# Nanobody edits against a fungal AdoMet activation domain-containing protein

Target, an AdoMet activation domain-containing protein from Fungi: MVKSDQDVIKDFNKTVNMTADELEKWLKLEASQNSGWSKDDGSGESVGHESGRKIIAILQKNPKKDPSKYDQDDIAHMRKVAAYNKRHLAQEEKAKQDTESNSYKSLKNWGHDAQKS

Starting nanobody, numbered sequentially along the chain: QVQLVESGGGLVRPGGSLRLSCAASGSDYPFEAMGWYRQAPGKQRELVARITFLDRTVYADSVKGRFTISRDNAKNAVYLQMNSLKPEDTAVYYCNAKEFFGNGQDYWGQGTQVTVSS

The predicted pose of the binder on its target:
Amino acid sequence: MVKSDQDVIKDFNKTVNMTADELEKWLKLEASQNSGWSKDDGSGESVGHESGRKIIAILQKNPKKDPSKYDQDDIAHMRKVAAYNKRHLAQEEKAKQDTESNSYKSLKNWGHDAQKS
Amino acid sequence: QVQLVESGGGLVRPGGSLRLSCAASGSDYPFEAMGWYRQAPGKQRELVARITFLDRTVYADSVKGRFTISRDNAKNAVYLQMNSLKPEDTAVYYCNAKEFFGNGQDYWGQGTQVTVSS
């Protein structure tokens, strides 16, 4: 069953625990580029970096997180972010304990800092 | 165990169309990218098309404008619509899926034959 838009918004705002500013600073660091899909596979940008940029835009456009203010393109990306983070966290306990792991770095590209409670 | 199962191959006349499908079984975990490679006799396997979890696509120059890749993330499935087929498209077509991050593992299907012949 496909989750409702309201449930997707709720899941996104729960799992994305970085501010737009924190995520923007993270994406500028070289460490953020070592996770996810290789840049040399013809895309020019990793999937994680693409996602992180879209998350920043969503957060900046609706800073009060008003559920009525997300457009359909934003909700579509929020759905992918919530799905990615939920499935990744269910399988990667080490991400919370190793800030040098690809798992930890990947989650941050998707707006989730595993070191925050 | 993840298994990729292709379908939709066959024999078609030049100018015809085929639609390839590939679905993953044994995982409800989405893949970072899925795609199609092909190998003709005596040639190396080459990328045909690839699509990422965020729907970014890459096509081989030889198929641009004729082939369209799409995916269904909920079903872990990828599709290749092949139009205006040419004899040089004759090959075994392999589905490929790449996991997210780390020592990401590629999975490969067993292949489906596409033959374009007058």

Every structure and binding outcome described here was computed rather than measured.

## The CDR loops opposite target V47, Y84 and R87

Design 1 combined D28E, A33D, R50G and F100L. Binder D28 had hydrogen-bonded through backbone with target R87, F100 had rested on target Y84, R50 had grazed target D41, and A33 had no stable contact. Predicted recognition was far poorer than in the starting design. No reliable pose emerged, leaving the cause unresolved.

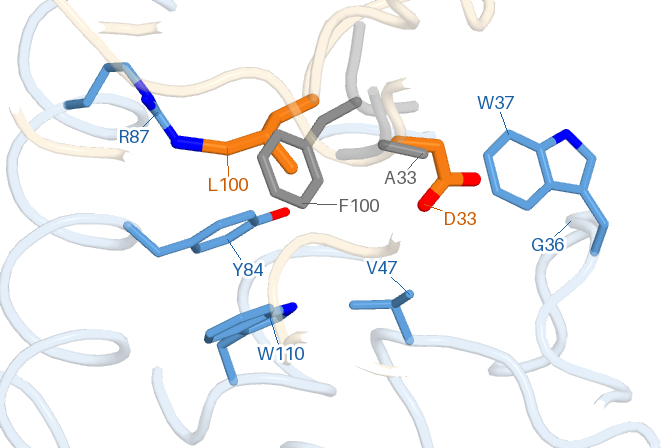
F100L and A33D near target W37, V47 and Y84, with old side chains gray, new ones orange and target residues blue. Dashes in these pictures mark polar contacts in a single prediction; the text follows the consensus of the predictions, so the two can differ.

Design 2 introduced Y29F, P30D, F31L and V58N. Binder Y29 had lain against target R87, H88 and Q91, and P30 against target R87; V58 had brushed target D41, while F31 lacked a steady partner. In short, binding was predicted to be much worse. The binder could not be placed with confidence, and no single edit could be blamed.

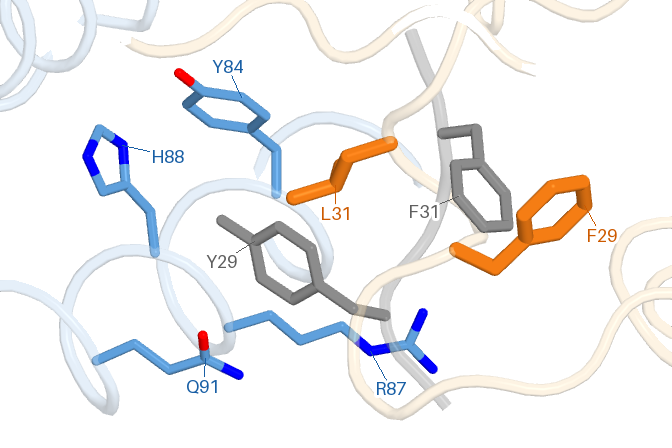
Y29F and F31L, overlaid on the earlier pose, near target Y84, R87, H88 and Q91.

Design 3 paired T52D with V58P in CDR2, where T52 had touched target V47 and V58 had skimmed target D41. The predicted effect on binding was negative. Binder D52 still met target V47, but P58 had no lasting contact, and binder L54 left target H77 and K80. A carboxylate beside valine or a proline-constrained backbone may have disturbed the loop.

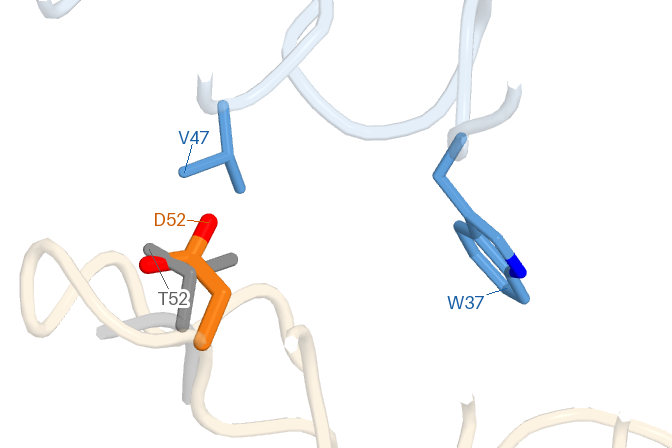
T52D beside target W37 and V47.

Design 4 made E32F and T52F. Both original residues had contacted target V47, and binder E32 had also reached target W37. With these edits, the modelled complex weakened sharply. It had no dependable pose; the added rings may have crowded this patch.

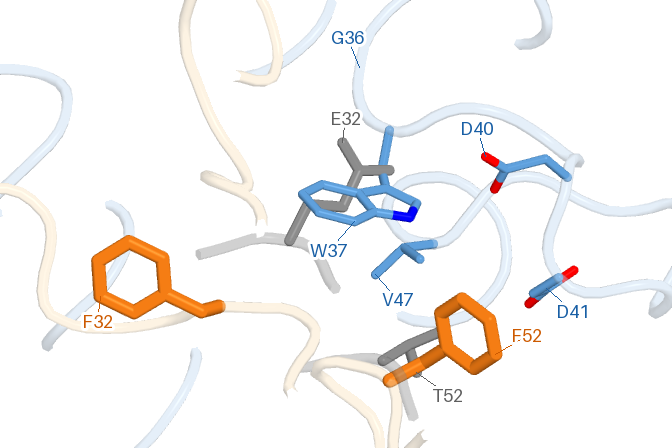
T52F and E32F near target W37, D41 and V47.

Design 5 combined D28Q, F53Y, F100E and F101Y. Binder D28 had bonded with target R87, while F53 had lain on target K80 and W110, F100 on target Y84, and F101 on target H88 and S106. Once these edits were made, the predicted interaction was strengthened, and this became the working design.

Binder Q28 kept the backbone bond and added target Q91. Binder Y53 met target Y84 and W110, and Y101 met target H88, N102 and S103. Binder E100 hydrogen-bonded with target N34, Y84, S106 and W110. The added polar groups plausibly suited a surface rich in hydrogen-bonding partners, although the edits' contributions were not separated.

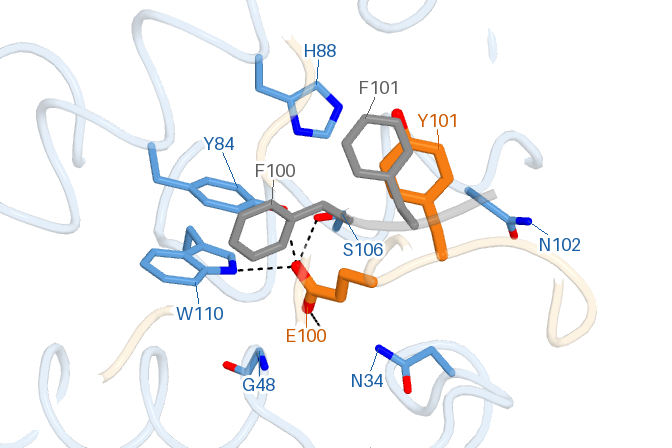
F101Y and F100E among target N34, Y84, H88, N102, S106 and W110.

## The acidic loop and the helical face

Design 6 carried V58N alone, at a position that now rested on target D41. Predicted recognition equalled that of the working design, which was retained. Binder N58 kept that contact and bonded to the backbone of target D40, while binder Y101 lost target H88 and S103. The new bond may have merely replaced one with water.

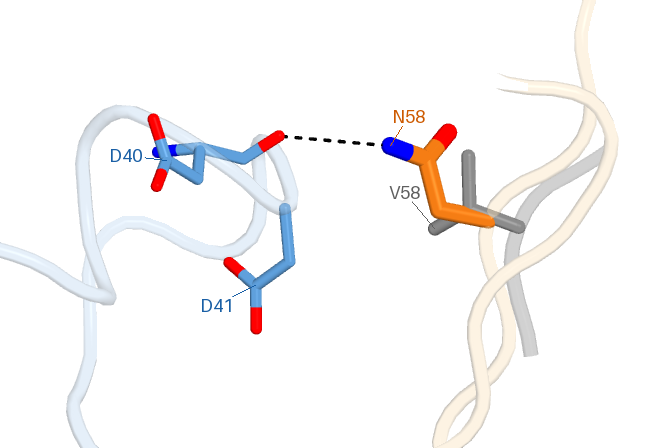
V58N beside target D40 and D41.

Design 7 introduced Y29L, E32M, A33W and R56H. Binder Y29 had engaged target Q91 and E92, E32 had touched target V47, and A33 had no regular partner. Binder R56 had formed salt bridges with target D41 and E50, close to the like charge of target R53. The short version was likely no change in binding, and the edits were not kept.

Binder M32 reached target Y84 and W110, and W33 met target W37. Binder L29 retained only target Q91, and H56 hydrogen-bonded to target E50. New nonpolar contact may have offset the lost salt bridges.

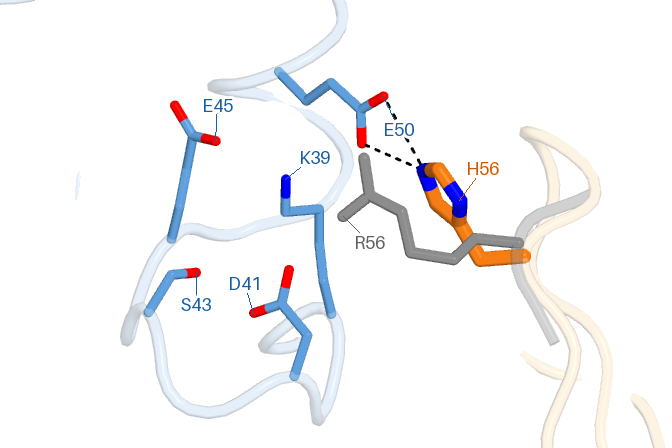
R56H near target D41, S43 and E50.

Design 8 paired P30Y with E100D. Binder P30 had sat against target Y84, R87 and H88, and E100 had bonded with target N34, Y84, S106 and W110. The computed effect on binding was neutral, so the working design stood. Binder Y30 covered target A83, Y84 and R87, while the shorter D100 bonded only to target S106. Either that network was dispensable or gains elsewhere compensated.

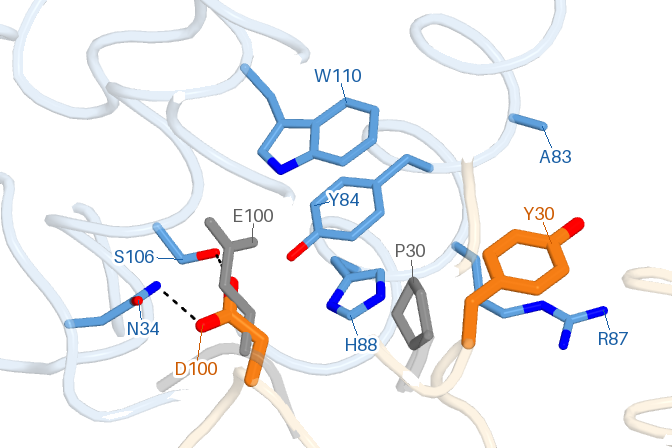
E100D and P30Y near target Y84, R87, H88, S106 and W110.

Design 9 made only P30K, replacing the proline against target Y84, R87 and H88. Owing to this edit, the predicted complex weakened. Binder K30 formed a salt bridge with target E92 but gave up the original contacts, and binder Q28 lost its bond with target R87. A salt bridge apparently could not repay leaving this patch.

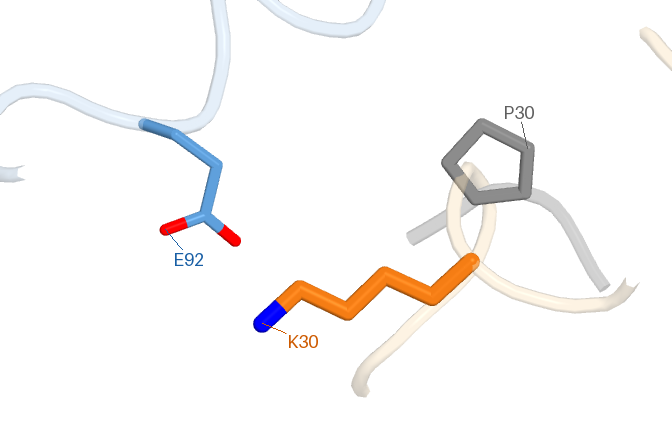
P30K and target E92, with the old binder overlaid on the new pose.

Design 10 combined P30W, L54E, R56N and G104H. Binder P30 had contacted target Y84, R87 and H88, and L54 had nestled among target V47, E50, S51, H77, K80 and W110. Binder R56 had paired with target D41 and E50, and G104 had no stable contact. After these edits, the predicted interaction was severely undermined. No convincing pose remained; placing a carboxylate beside target E50 was one possible cause.

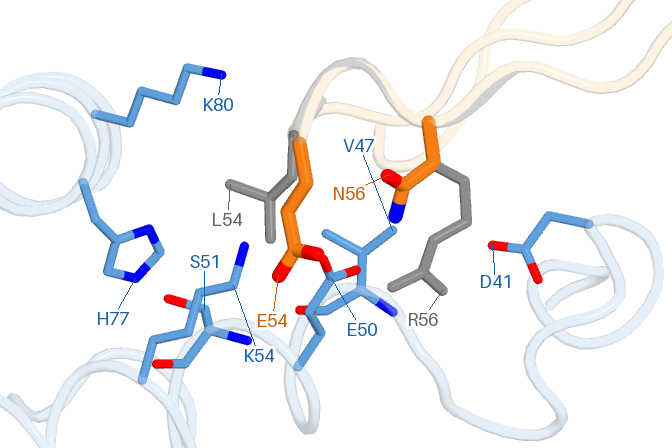
L54E and R56N, overlaid on the earlier pose, near target D41, V47, E50 and K80.

Design 11 introduced P30L and A33L, at the position facing target Y84, R87 and H88 and at one without a steady partner, respectively. Predicted recognition improved, and this became the working design. Binder L30 lay against target Y84 and R87 and formed a backbone hydrogen bond with target H88, while binder E32 gained a bond to target Y84. Binder L33 made no lasting contact. Replacing proline frees a backbone NH and may have let CDR1 settle, but neither edit was tested alone.

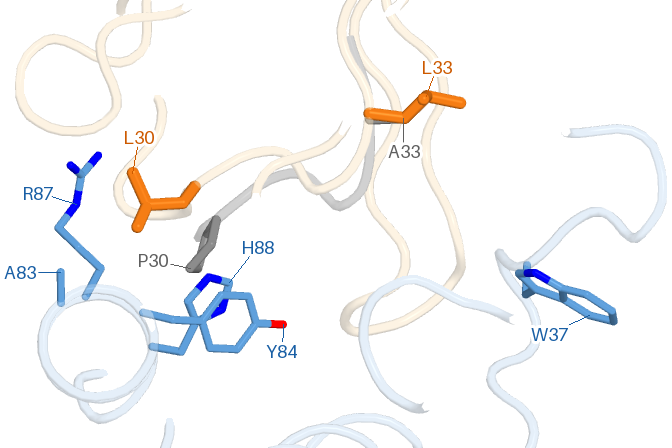
P30L and A33L near target W37, Y84, R87 and H88.

## CDR2 and CDR3

Design 12 combined R50E, L54Q, D55W and N103Y. Binder R50 had bonded to the backbone of target D40 and D41, and L54 had occupied the site between target V47 and K80. Binder D55 had formed a salt bridge with target K80, and N103 a hydrogen bond with target N102. In brief, far worse binding was expected. No trustworthy pose was found, possibly because several established contacts were altered together.

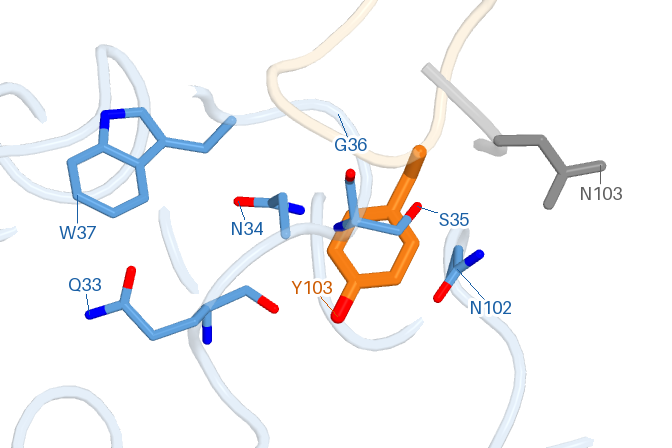
N103Y, overlaid on the earlier pose, near target N34, W37 and N102.

Design 13 carried Y101T, removing a ring that had lain across target H88, S103, S106 and L107. The predicted effect on binding was negative. Binder T101 only grazed target H88, N102 and S103, and binder E100 lost its contacts with target S46 and V47. Threonine was probably too short to span this surface.

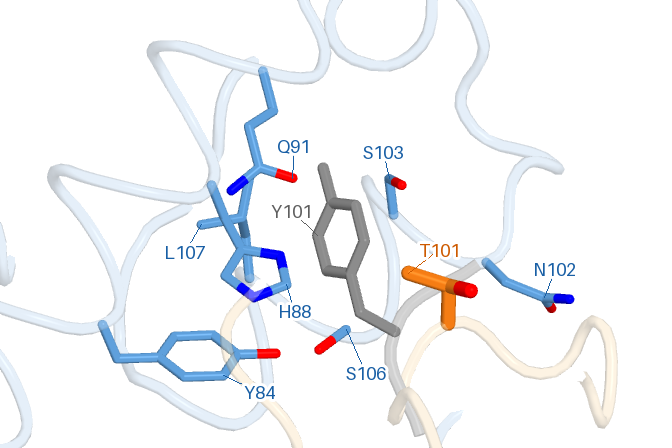
Y101T near target H88, N102, S103, S106 and L107.

Design 14 isolated L54Q, at the leucine surrounded by target V47, E50, S51, H77 and K80. With this edit alone, the modelled complex weakened drastically. No credible pose survived, so this edit might have sufficed to explain design 12. The site probably needed a nonpolar group against the target's valine and the aliphatic stems of its charged residues.

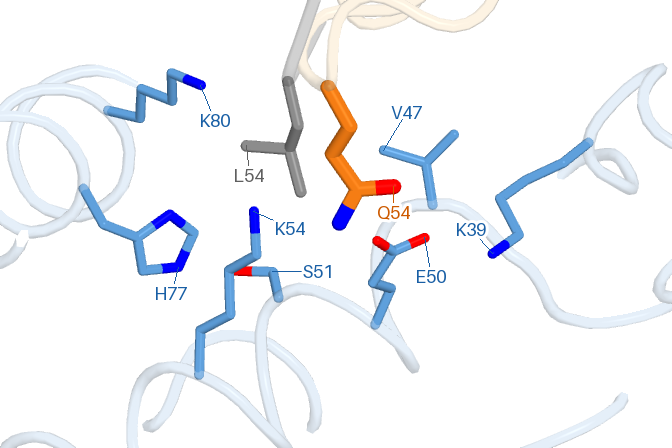
L54Q among target V47, E50, S51, H77 and K80.

Design 15 made D106V, at a CDR3 position with no steady target contact. Once it was made, the predicted interaction was strengthened, and this became the working design. Binder V106 also stayed clear of the target, and binder R50 lost its bond to target D40. The contacts did not explain the gain; an effect on loop conformation was possible.

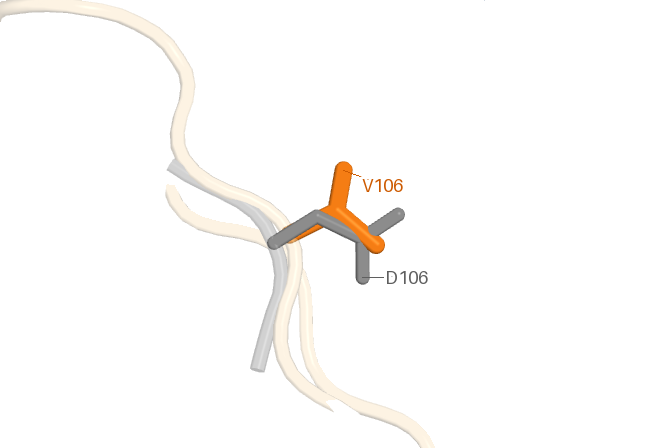
D106V, with no target residue close enough to be drawn.

## The surfaces around target H88 and V47

Design 16 combined Y29S, L30N, R50H and Y101H. Binder Y29 had contacted target H88, Q91 and E92, and L30 target Y84, R87 and H88. Binder R50 had brushed target D41, and Y101 had spanned target H88, S103, S106 and L107. Predicted recognition matched that of the working design, which was kept.

Binder S29 made only glancing contact, but N30 stayed on target Y84 and R87, H50 met target D40 and D41, and H101 retained target H88. New backbone bonds, including one from binder N30 to target Y84, may have balanced the smaller contact area.

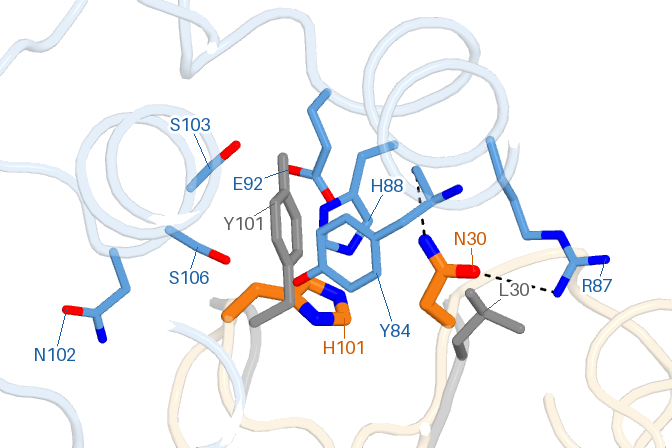
Y101H and L30N near target Y84, R87, H88 and S106.

Design 17 introduced Y29R, T52I, L54R and Y101I. Binder Y29 and Y101 had both contacted target H88, T52 had touched target V47, and L54 had filled the site lined by target V47, H77, K80 and W110. Put simply, binding was likely much worse. The pose was unresolved, as in every design lacking binder L54, although the other edits could also have contributed.

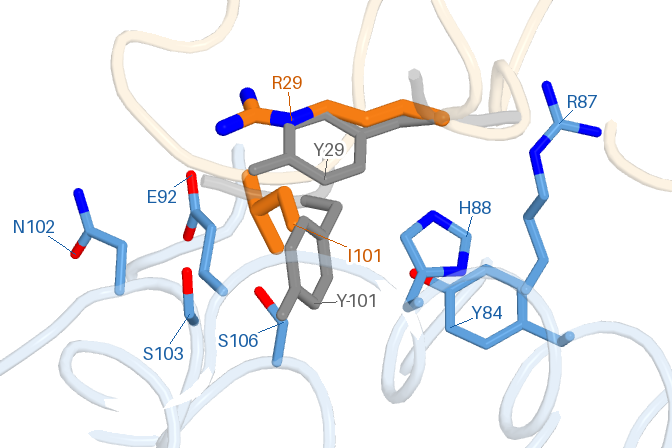
Y101I and Y29R, overlaid on the earlier pose, near target R87, H88, E92 and S106.

## The complex as a whole

Design 15 was best overall, carrying D28Q, P30L, A33L, F53Y, F100E, F101Y and D106V. It had a confidently modelled interface and was predicted to bind far better than the starting nanobody.

Final sequence: QVQLVESGGGLVRPGGSLRLSCAASGSQYLFELMGWYRQAPGKQRELVARITYLDRTVYADSVKGRFTISRDNAKNAVYLQMNSLKPEDTAVYYCNAKEEYGNGQVYWGQGTQVTVSS

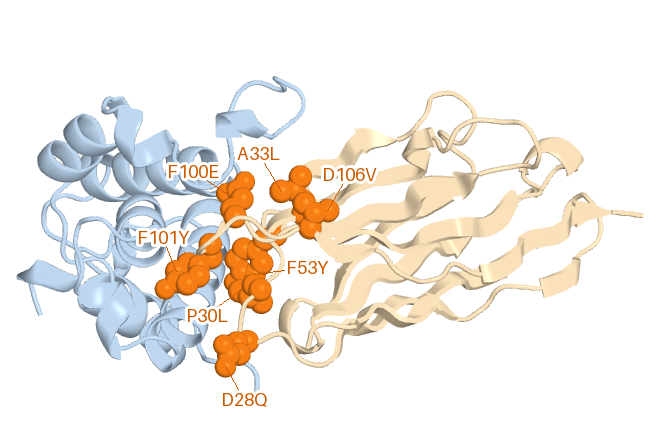
The final complex, with the target pale blue, the binder pale orange and side chains that differ from the start as orange spheres.

The predictions favored a nonpolar anchor at binder position 54, where leucine sat among target V47, H77, K80 and W110. Around it, binder T52 met target V47, Y53 met target Y84 and W110, and D55 and R56 paired with target K80 and E50, respectively, although R56 appeared replaceable.

At binder position 101 they favored a ring against target H88, with tyrosine reaching on to target S106 and L107. At position 30 they favored an uncharged residue that stayed on target Y84 and R87, with leucine in the best design. Glutamate at binder position 100 offered hydrogen bonds, finally to the backbone of target V47 and G48, but aspartate was tolerated. Valine was preferred to aspartate at binder position 106, without direct contact.

The predictions argued against polar or charged residues at binder position 54, threonine at 101 and lysine at 30. Replacing binder T52 also fared poorly, though only ever alongside other edits.